# Nanobody design against a DUF3243 domain-containing protein

The target was a DUF3243 domain-containing protein from Clostridiales Family XVII. Incertae Sedis, possibly a single domain of it.

Target sequence: MAKGVPGSFRDLKSRTAEKLRKGENDVPEDVVEMGNSMLNAGVEPKSPQDRVAKRMWKNSGPREKEALAGMVTRMAKDDNEKS

Starting nanobody sequence: EVQLVESGGGLVQPGGSLRLSCAASGFTFSSYGMSWVRQAPGKGLEWIGRITKNGVTYYNPSLKSLVTISRDNSKNTLYLQMNSLRAEDTATYYCARVVWIPSPNTPSYTPALDYWGQGTTVTVSS

A model of the two together, with the target as the first chain:
Amino acid sequence: MAKGVPGSFRDLKSRTAEKLRKGENDVPEDVVEMGNSMLNAGVEPKSPQDRVAKRMWKNSGPREKEALAGMVTRMAKDDNEKS
Amino acid sequence: EVQLVESGGGLVQPGGSLRLSCAASGFTFSSYGMSWVRQAPGKGLEWIGRITKNGVTYYNPSLKSLVTISRDNSKNTLYLQMNSLRAEDTATYYCARVVWIPSPNTPSYTPALDYWGQGTTVTVSS
Repeated sequence: MAKGVPGSFRDLKSRTAEKLRKGENDVPEDVVEMGNSMLNAGVEPKSPQDRVAKRMWKNSGPREKEALAGMVTRMAKDDNEKS
Repeated sequence: EVQLVESGGGLVQPGGSLRLSCAASGFTFSSYGMSWVRQAPGKGLEWIGRITKNGVTYYNPSLKSLVTISRDNSKNTLYLQMNSLRAEDTATYYCARVVWIPSPNTPSYTPALDYWGQGTTVTVSS
């Protein structure tokens, strides 16, 4: 679904940051779901960062995806604290 | 007040099956992941697996073929189905609520268990 599928890694981080600002629980699990939805929907990377992120995600098993999601969530948390 | 109450434990013969339940209250059950952990007599805690708020399951690889975790959000209840039980499955079984916390050594978040039930005892014996 287009509204639930991020268009880029930057979009995914922005949605993650918003969930954190709203105080949602277990946000890294939402990151896993968003990353999988991007892959399943065939979202095409348009930047070097997106190409790296897609390659990492595609080649990761479930446990690795959760570790990556935890890192992305921390990046989003740090982004919220910059502004 | 967060409360987790396990039930369904008891005596089971080897090869048998058993379903444990964990009744949750005091929090929005559907917004949290949940986990099962067991402790055999005289041994440390052994993680069985967890189920996310979105229904995705993760299992201890050594137990994967023997257990199934499920949830019914309309009943605020977590389940553990165990099959082909053996004497080594004798343990106290705990349910616990999952939260994600900052990792102490990396710039990441990691799942942890913040509230635990009192446990239900399963004995597998002839």

The site on the target had two parts: a largely acidic stretch, running from loop residues Asn25 and Asp26 into a helix bearing Pro28, Glu29 and Asp30, and a helical stretch from Pro62 to Lys77. Numbering is sequential along each chain and follows no antibody scheme.

Each trial mutated the current lead, meaning the best design so far, and was compared with it. All structures and effects on binding described here came from computation, not experiment.

## CDR2 and CDR3 across the site

In trial 1, the Ser108 to Asn form of the binder was predicted to grip the target far less tightly. Ser108, in CDR3, had rested against target Met71. The mutant could not be placed reliably on the target, so its contacts were unknown.

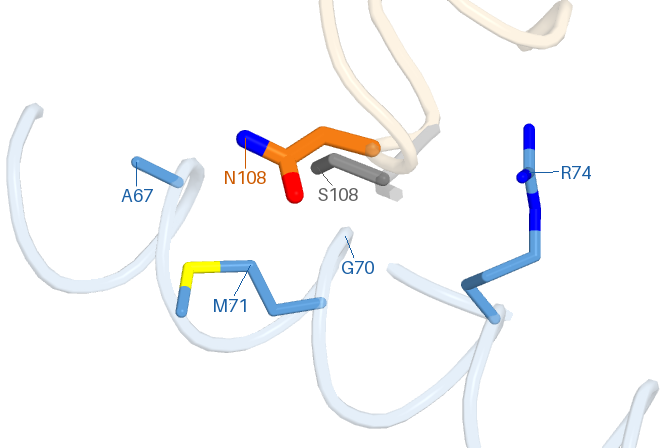
Ser108 to Asn near target Ala67, Gly70, Met71 and Arg74, with the old side chain gray, the new one orange and target residues blue. Dashes in these pictures mark polar contacts in a single prediction; the description keeps to bonds found in a majority of the models.

When Lys53 to Asn was applied in trial 2, predicted binding went down sharply. This CDR2 lysine had formed a salt bridge with target Asp30, touched Asp26 and hydrogen-bonded to the Asn25 backbone. No dependable complex emerged, perhaps because a short, neutral amide could not replace a long, positive side chain on this acidic surface.

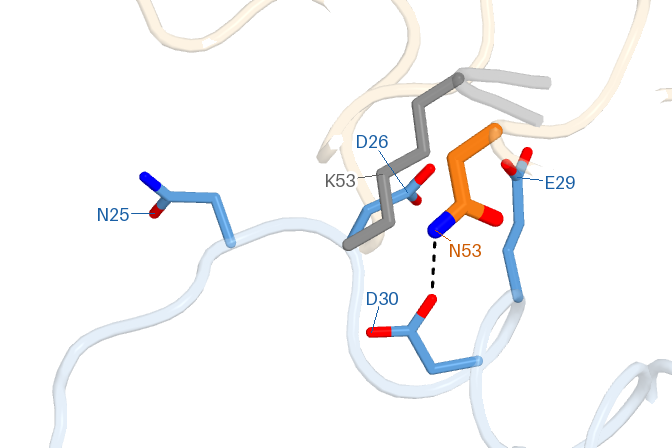
Lys53 to Asn, with target Asn25, Asp26, Glu29 and Asp30.

Trial 3 concerned Ser108 to Arg, which hurt predicted binding. Arginine kept the contact with target Met71 and added Gly70, but binder Trp100 lost its hydrogen bond to target Glu29. The extra packing apparently did not cover that cost.

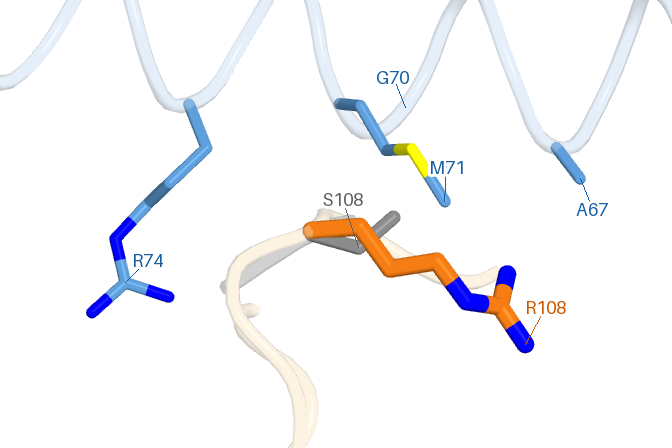
Ser108 to Arg, with target Gly70, Met71 and Arg74.

On the prediction for trial 4, Val98 to Gln with Ser108 to Trp made binding much weaker. Val98 had only grazed target Asp26, Ser108 had lain against Met71, and the double mutant had no trustworthy placement. Neither mutation could be blamed separately.

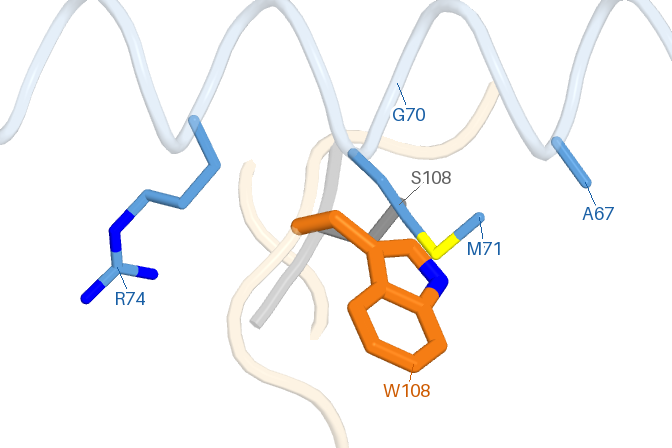
Ser108 to Trp, with target Gly70, Met71 and Arg74.

With Tyr109 to Phe in trial 5, modelled affinity fell steeply. The CDR3 tyrosine had lain across target Pro28, Gly70, Thr73 and Arg74, with a backbone-to-backbone hydrogen bond to Gly70. Removing only its hydroxyl left the binding mode uncertain, which those contacts did not explain.

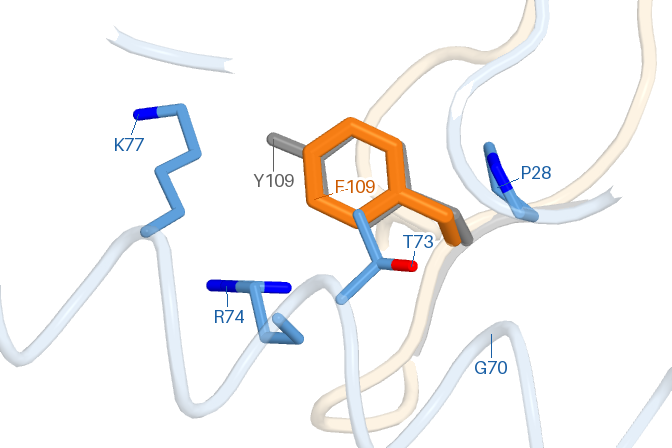
Tyr109 to Phe, with target Pro28, Gly70, Thr73 and Arg74.

In trial 6, the form carrying Tyr58 to Asn and Tyr109 to Trp was predicted to hold the target far more loosely. Tyr58, in CDR2, had covered target Pro62 and Glu66 and hydrogen-bonded to the latter. No reliable complex was found, and either losing that ring or enlarging the one at 109 could have been responsible.

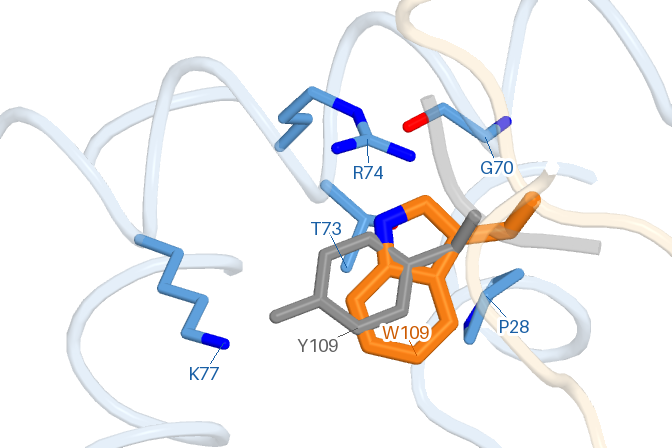
Tyr109 to Trp, with target Pro28, Gly70, Thr73 and Arg74.

When Trp100 to Tyr was applied in trial 7, computed binding dropped greatly. The CDR3 tryptophan had spanned both parts of the site, touching target Asp26, Pro28, Glu29 and Glu66 and hydrogen-bonding to Glu29. The mutant found no convincing position, suggesting that a single ring could not do the indole's work.

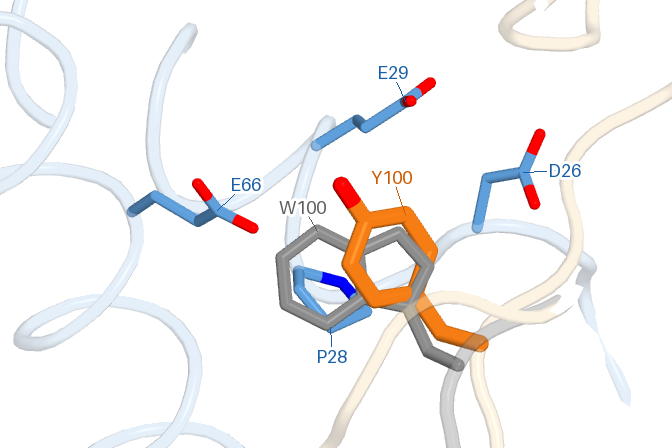
Trp100 to Tyr, with target Asp26, Pro28, Glu29 and Glu66.

## CDR1 at the target loop

Trial 8 turned to Ser31 to Thr, which helped predicted binding. Serine had only brushed target Asn25 and Asp26, whereas threonine hydrogen-bonded to Asn25. Its branched side chain may have held the hydroxyl in a more useful orientation. This design replaced the starting nanobody as the current lead.

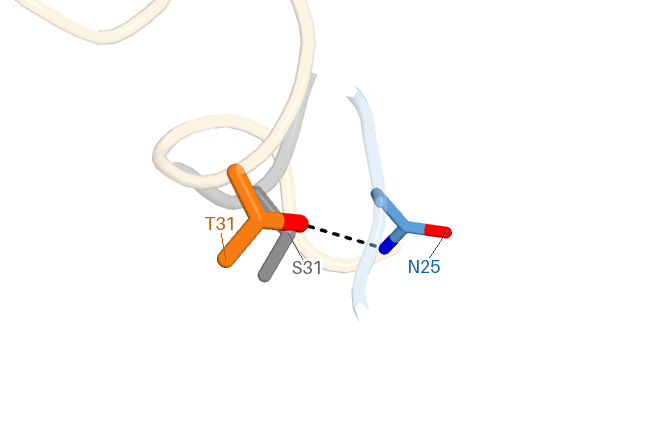
Ser31 to Thr, with target Asn25.

## CDR2 at the acidic helix

On the prediction for trial 9, Asn54 to Tyr with Tyr59 to Phe made binding stronger. Asn54 had scarcely reached target Glu29, Asp30 and Glu33, but tyrosine lay against all three and hydrogen-bonded to Asp30. Position 59 kept its backbone hydrogen bond to target Arg63. Nearby, binder Lys53 shifted its packing and a backbone hydrogen bond from target Asp26 to Glu29, and binder Arg50 lost its salt bridge to Glu29. The new ring at 54 offered a plausible explanation, though neither mutation was tested alone. Both joined Thr31 in the current lead.

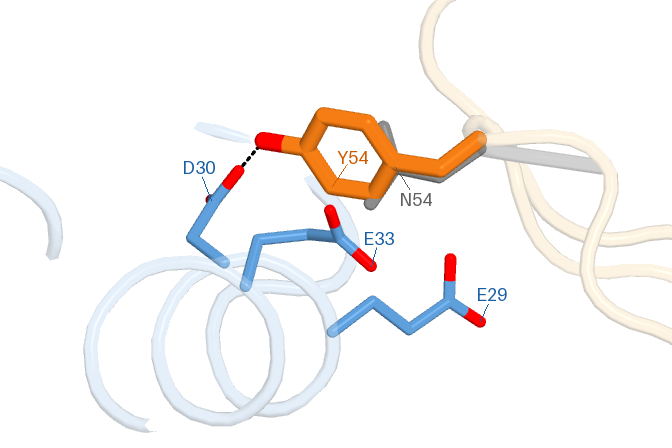
Asn54 to Tyr, with target Glu29, Asp30 and Glu33.

With Tyr54 to Arg in trial 10, expected affinity fell sharply. Arginine formed salt bridges with target Asp30 and Glu33, but gave up packing against Glu29 and Asp30 and came close to the like-charged target Lys19. Binder Lys53 moved back to target Asp26, binder Arg50 regained its salt bridge, and binder Gly33 lost a backbone hydrogen bond to Asp26. Repulsion and lost packing probably outweighed the new charge pairs.

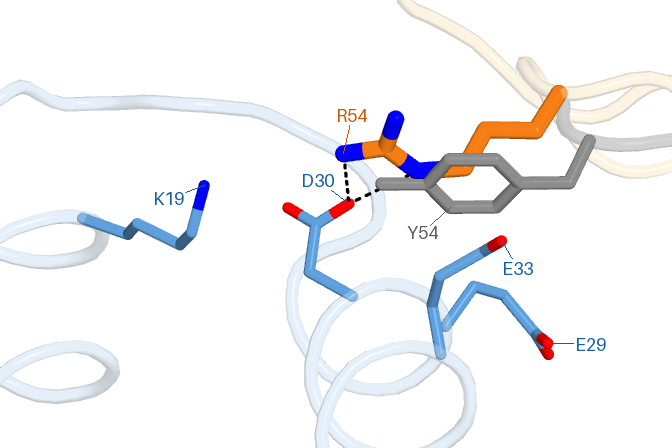
Tyr54 to Arg, with target Lys19, Glu29, Asp30 and Glu33.

## CDR3 against the two helices

In trial 11, the Trp100 to His form was predicted to grip far less tightly. Histidine still touched target Pro28 and Glu29, but hydrogen-bonded to Asp26 instead of Glu29 and no longer reached Glu66. Among other shifts, binder Pro102 and Ser103 gained contacts with target Lys77 and Arg74, while binder Gly33 lost its bond to Asp26. The smaller ring seemed unable to span the site.

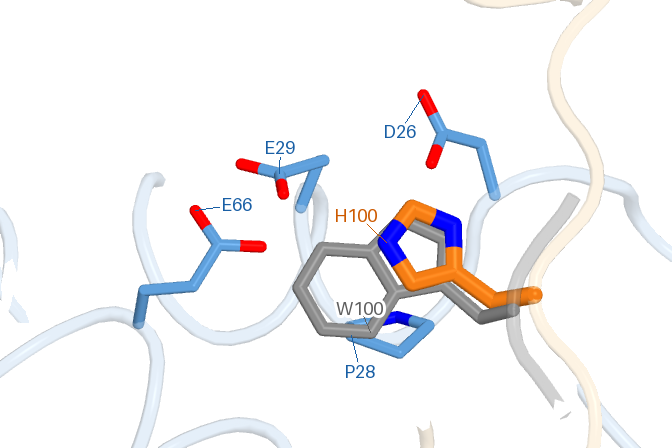
Trp100 to His, with target Asp26, Pro28, Glu29 and Glu66.

When Thr106 to Pro was applied in trial 12, predicted binding went up. Threonine had made only glancing contact with target Arg74. Proline settled against target Met71 and the neighboring binder Pro107 against Arg74, although binder Ser108 lost a hydrogen bond to the Met71 backbone. Consecutive prolines may have stiffened the loop in a shape that suited the helix. Pro106 was carried into the current lead.

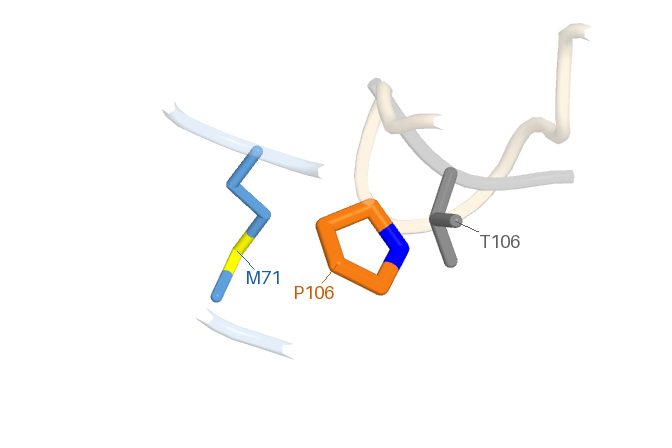
Thr106 to Pro, with target Met71.

Trial 13 dealt with Tyr109 to Arg, which badly hurt modelled binding. Arginine retained only target Thr73, losing the Arg74 contact and the backbone hydrogen bond to Gly70, though binder Ser108 recovered its bond to Met71. A flexible, positive side chain was probably a poor substitute for a ring beside target Arg74, but that could not account for the earlier phenylalanine result.

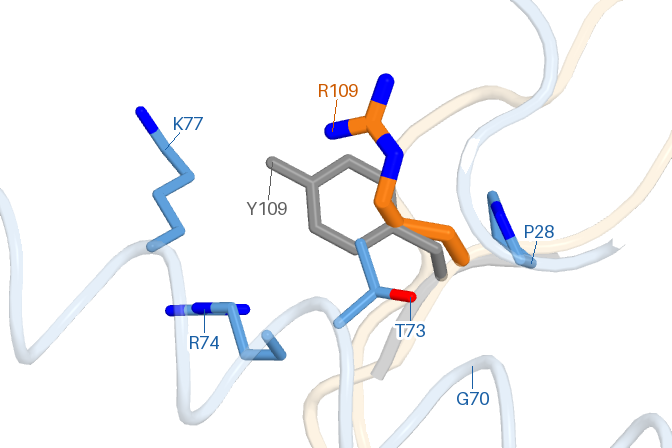
Tyr109 to Arg, with target Gly70, Thr73, Arg74 and Lys77.

On the prediction for trial 14, Trp100 to His, now in the lead containing Pro106, made binding weaker. Histidine touched target Asp26 and Pro28 and hydrogen-bonded to Asp26, but lost both Glu29 and Glu66. The penalty was smaller than in trial 11, yet again suggested insufficient reach.

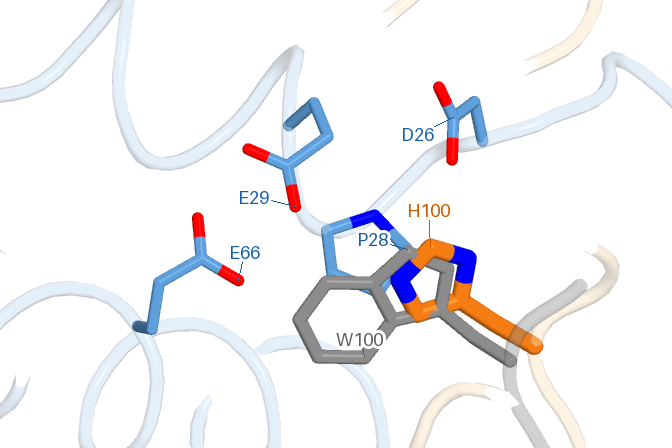
Trp100 to His, with target Asp26, Pro28, Glu29 and Glu66.

With Trp100 to Lys in trial 15, computed affinity fell heavily, and no credible complex emerged. Although the tryptophan had touched three acidic target residues, a positive charge apparently could not replace its broad, flat surface.

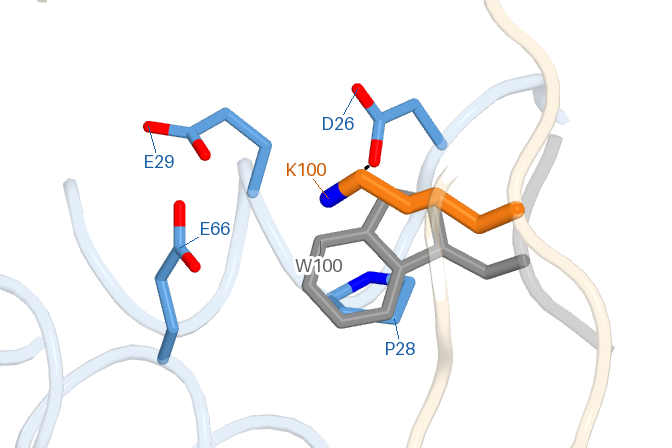
Trp100 to Lys, with target Asp26, Pro28, Glu29 and Glu66.

In trial 16, the form with Val98 to Ile and Pro107 to Glu was predicted to hold the target less tightly. Isoleucine, like valine, hardly met the target. Glutamate kept the contact with target Arg74 but sat near the negative Asp78, and binder Lys53 lost its contacts with target Glu29. Repulsion or a looser loop may have contributed, but the two mutations were not separated.

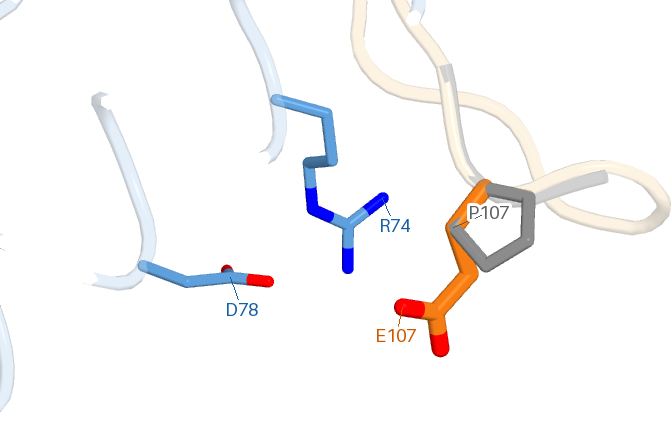
Pro107 to Glu, with target Arg74 and Asp78.

## CDR2 beside target Asp30

When Tyr54 to Phe was applied in trial 17, predicted binding stayed about flat. Phenylalanine preserved the packing against target Glu29, Asp30 and Glu33 without the hydrogen bond to Asp30, suggesting that the ring mattered more than the hydroxyl. The current lead kept tyrosine.

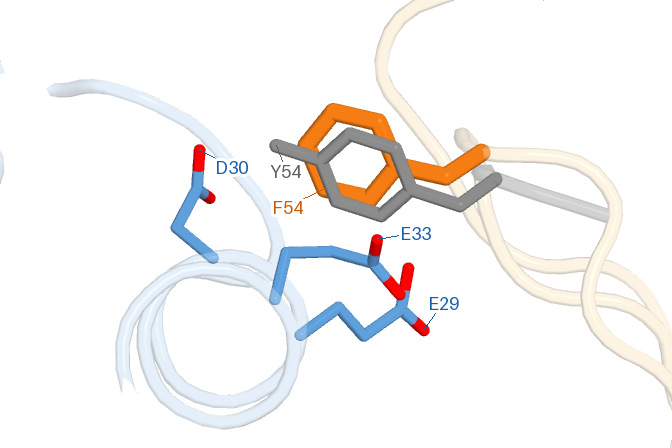
Tyr54 to Phe, with target Glu29, Asp30 and Glu33.

## The whole interface

The best design came from trial 12 and combined Ser31 to Thr, Asn54 to Tyr, Tyr59 to Phe and Thr106 to Pro. Its interface was modelled with confidence, and its predicted binding was far better than that of the starting nanobody.

Final sequence: EVQLVESGGGLVQPGGSLRLSCAASGFTFSTYGMSWVRQAPGKGLEWIGRITKYGVTYFNPSLKSLVTISRDNSKNTLYLQMNSLRAEDTATYYCARVVWIPSPNPPSYTPALDYWGQGTTVTVSS

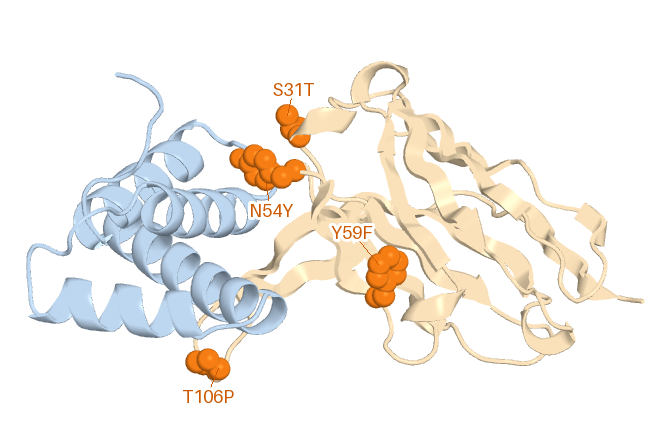
The final complex, with the target pale blue, the binder pale orange and side chains that differ from the start as orange spheres.

In the binder, the predictions favored tryptophan at 100 to span the site, tyrosine at 109 and serine at 108 along the helix bearing target Met71, and lysine at 53 to pair with target Asp30. Every design that replaced one of these fared worse. They also favored filling out positions that had made only marginal contact: threonine at 31 to hydrogen-bond to target Asn25, an aromatic ring at 54 against the acidic helix, and proline at 106 against target Met71.

The predictions argued against smaller rings at 100, even the conservative phenylalanine at 109, and probably like charges near target Lys19 or Asp78. Acidic as much of the site was, they also disfavored trading an aromatic ring for a positive charge at binder position 54, 100 or 109.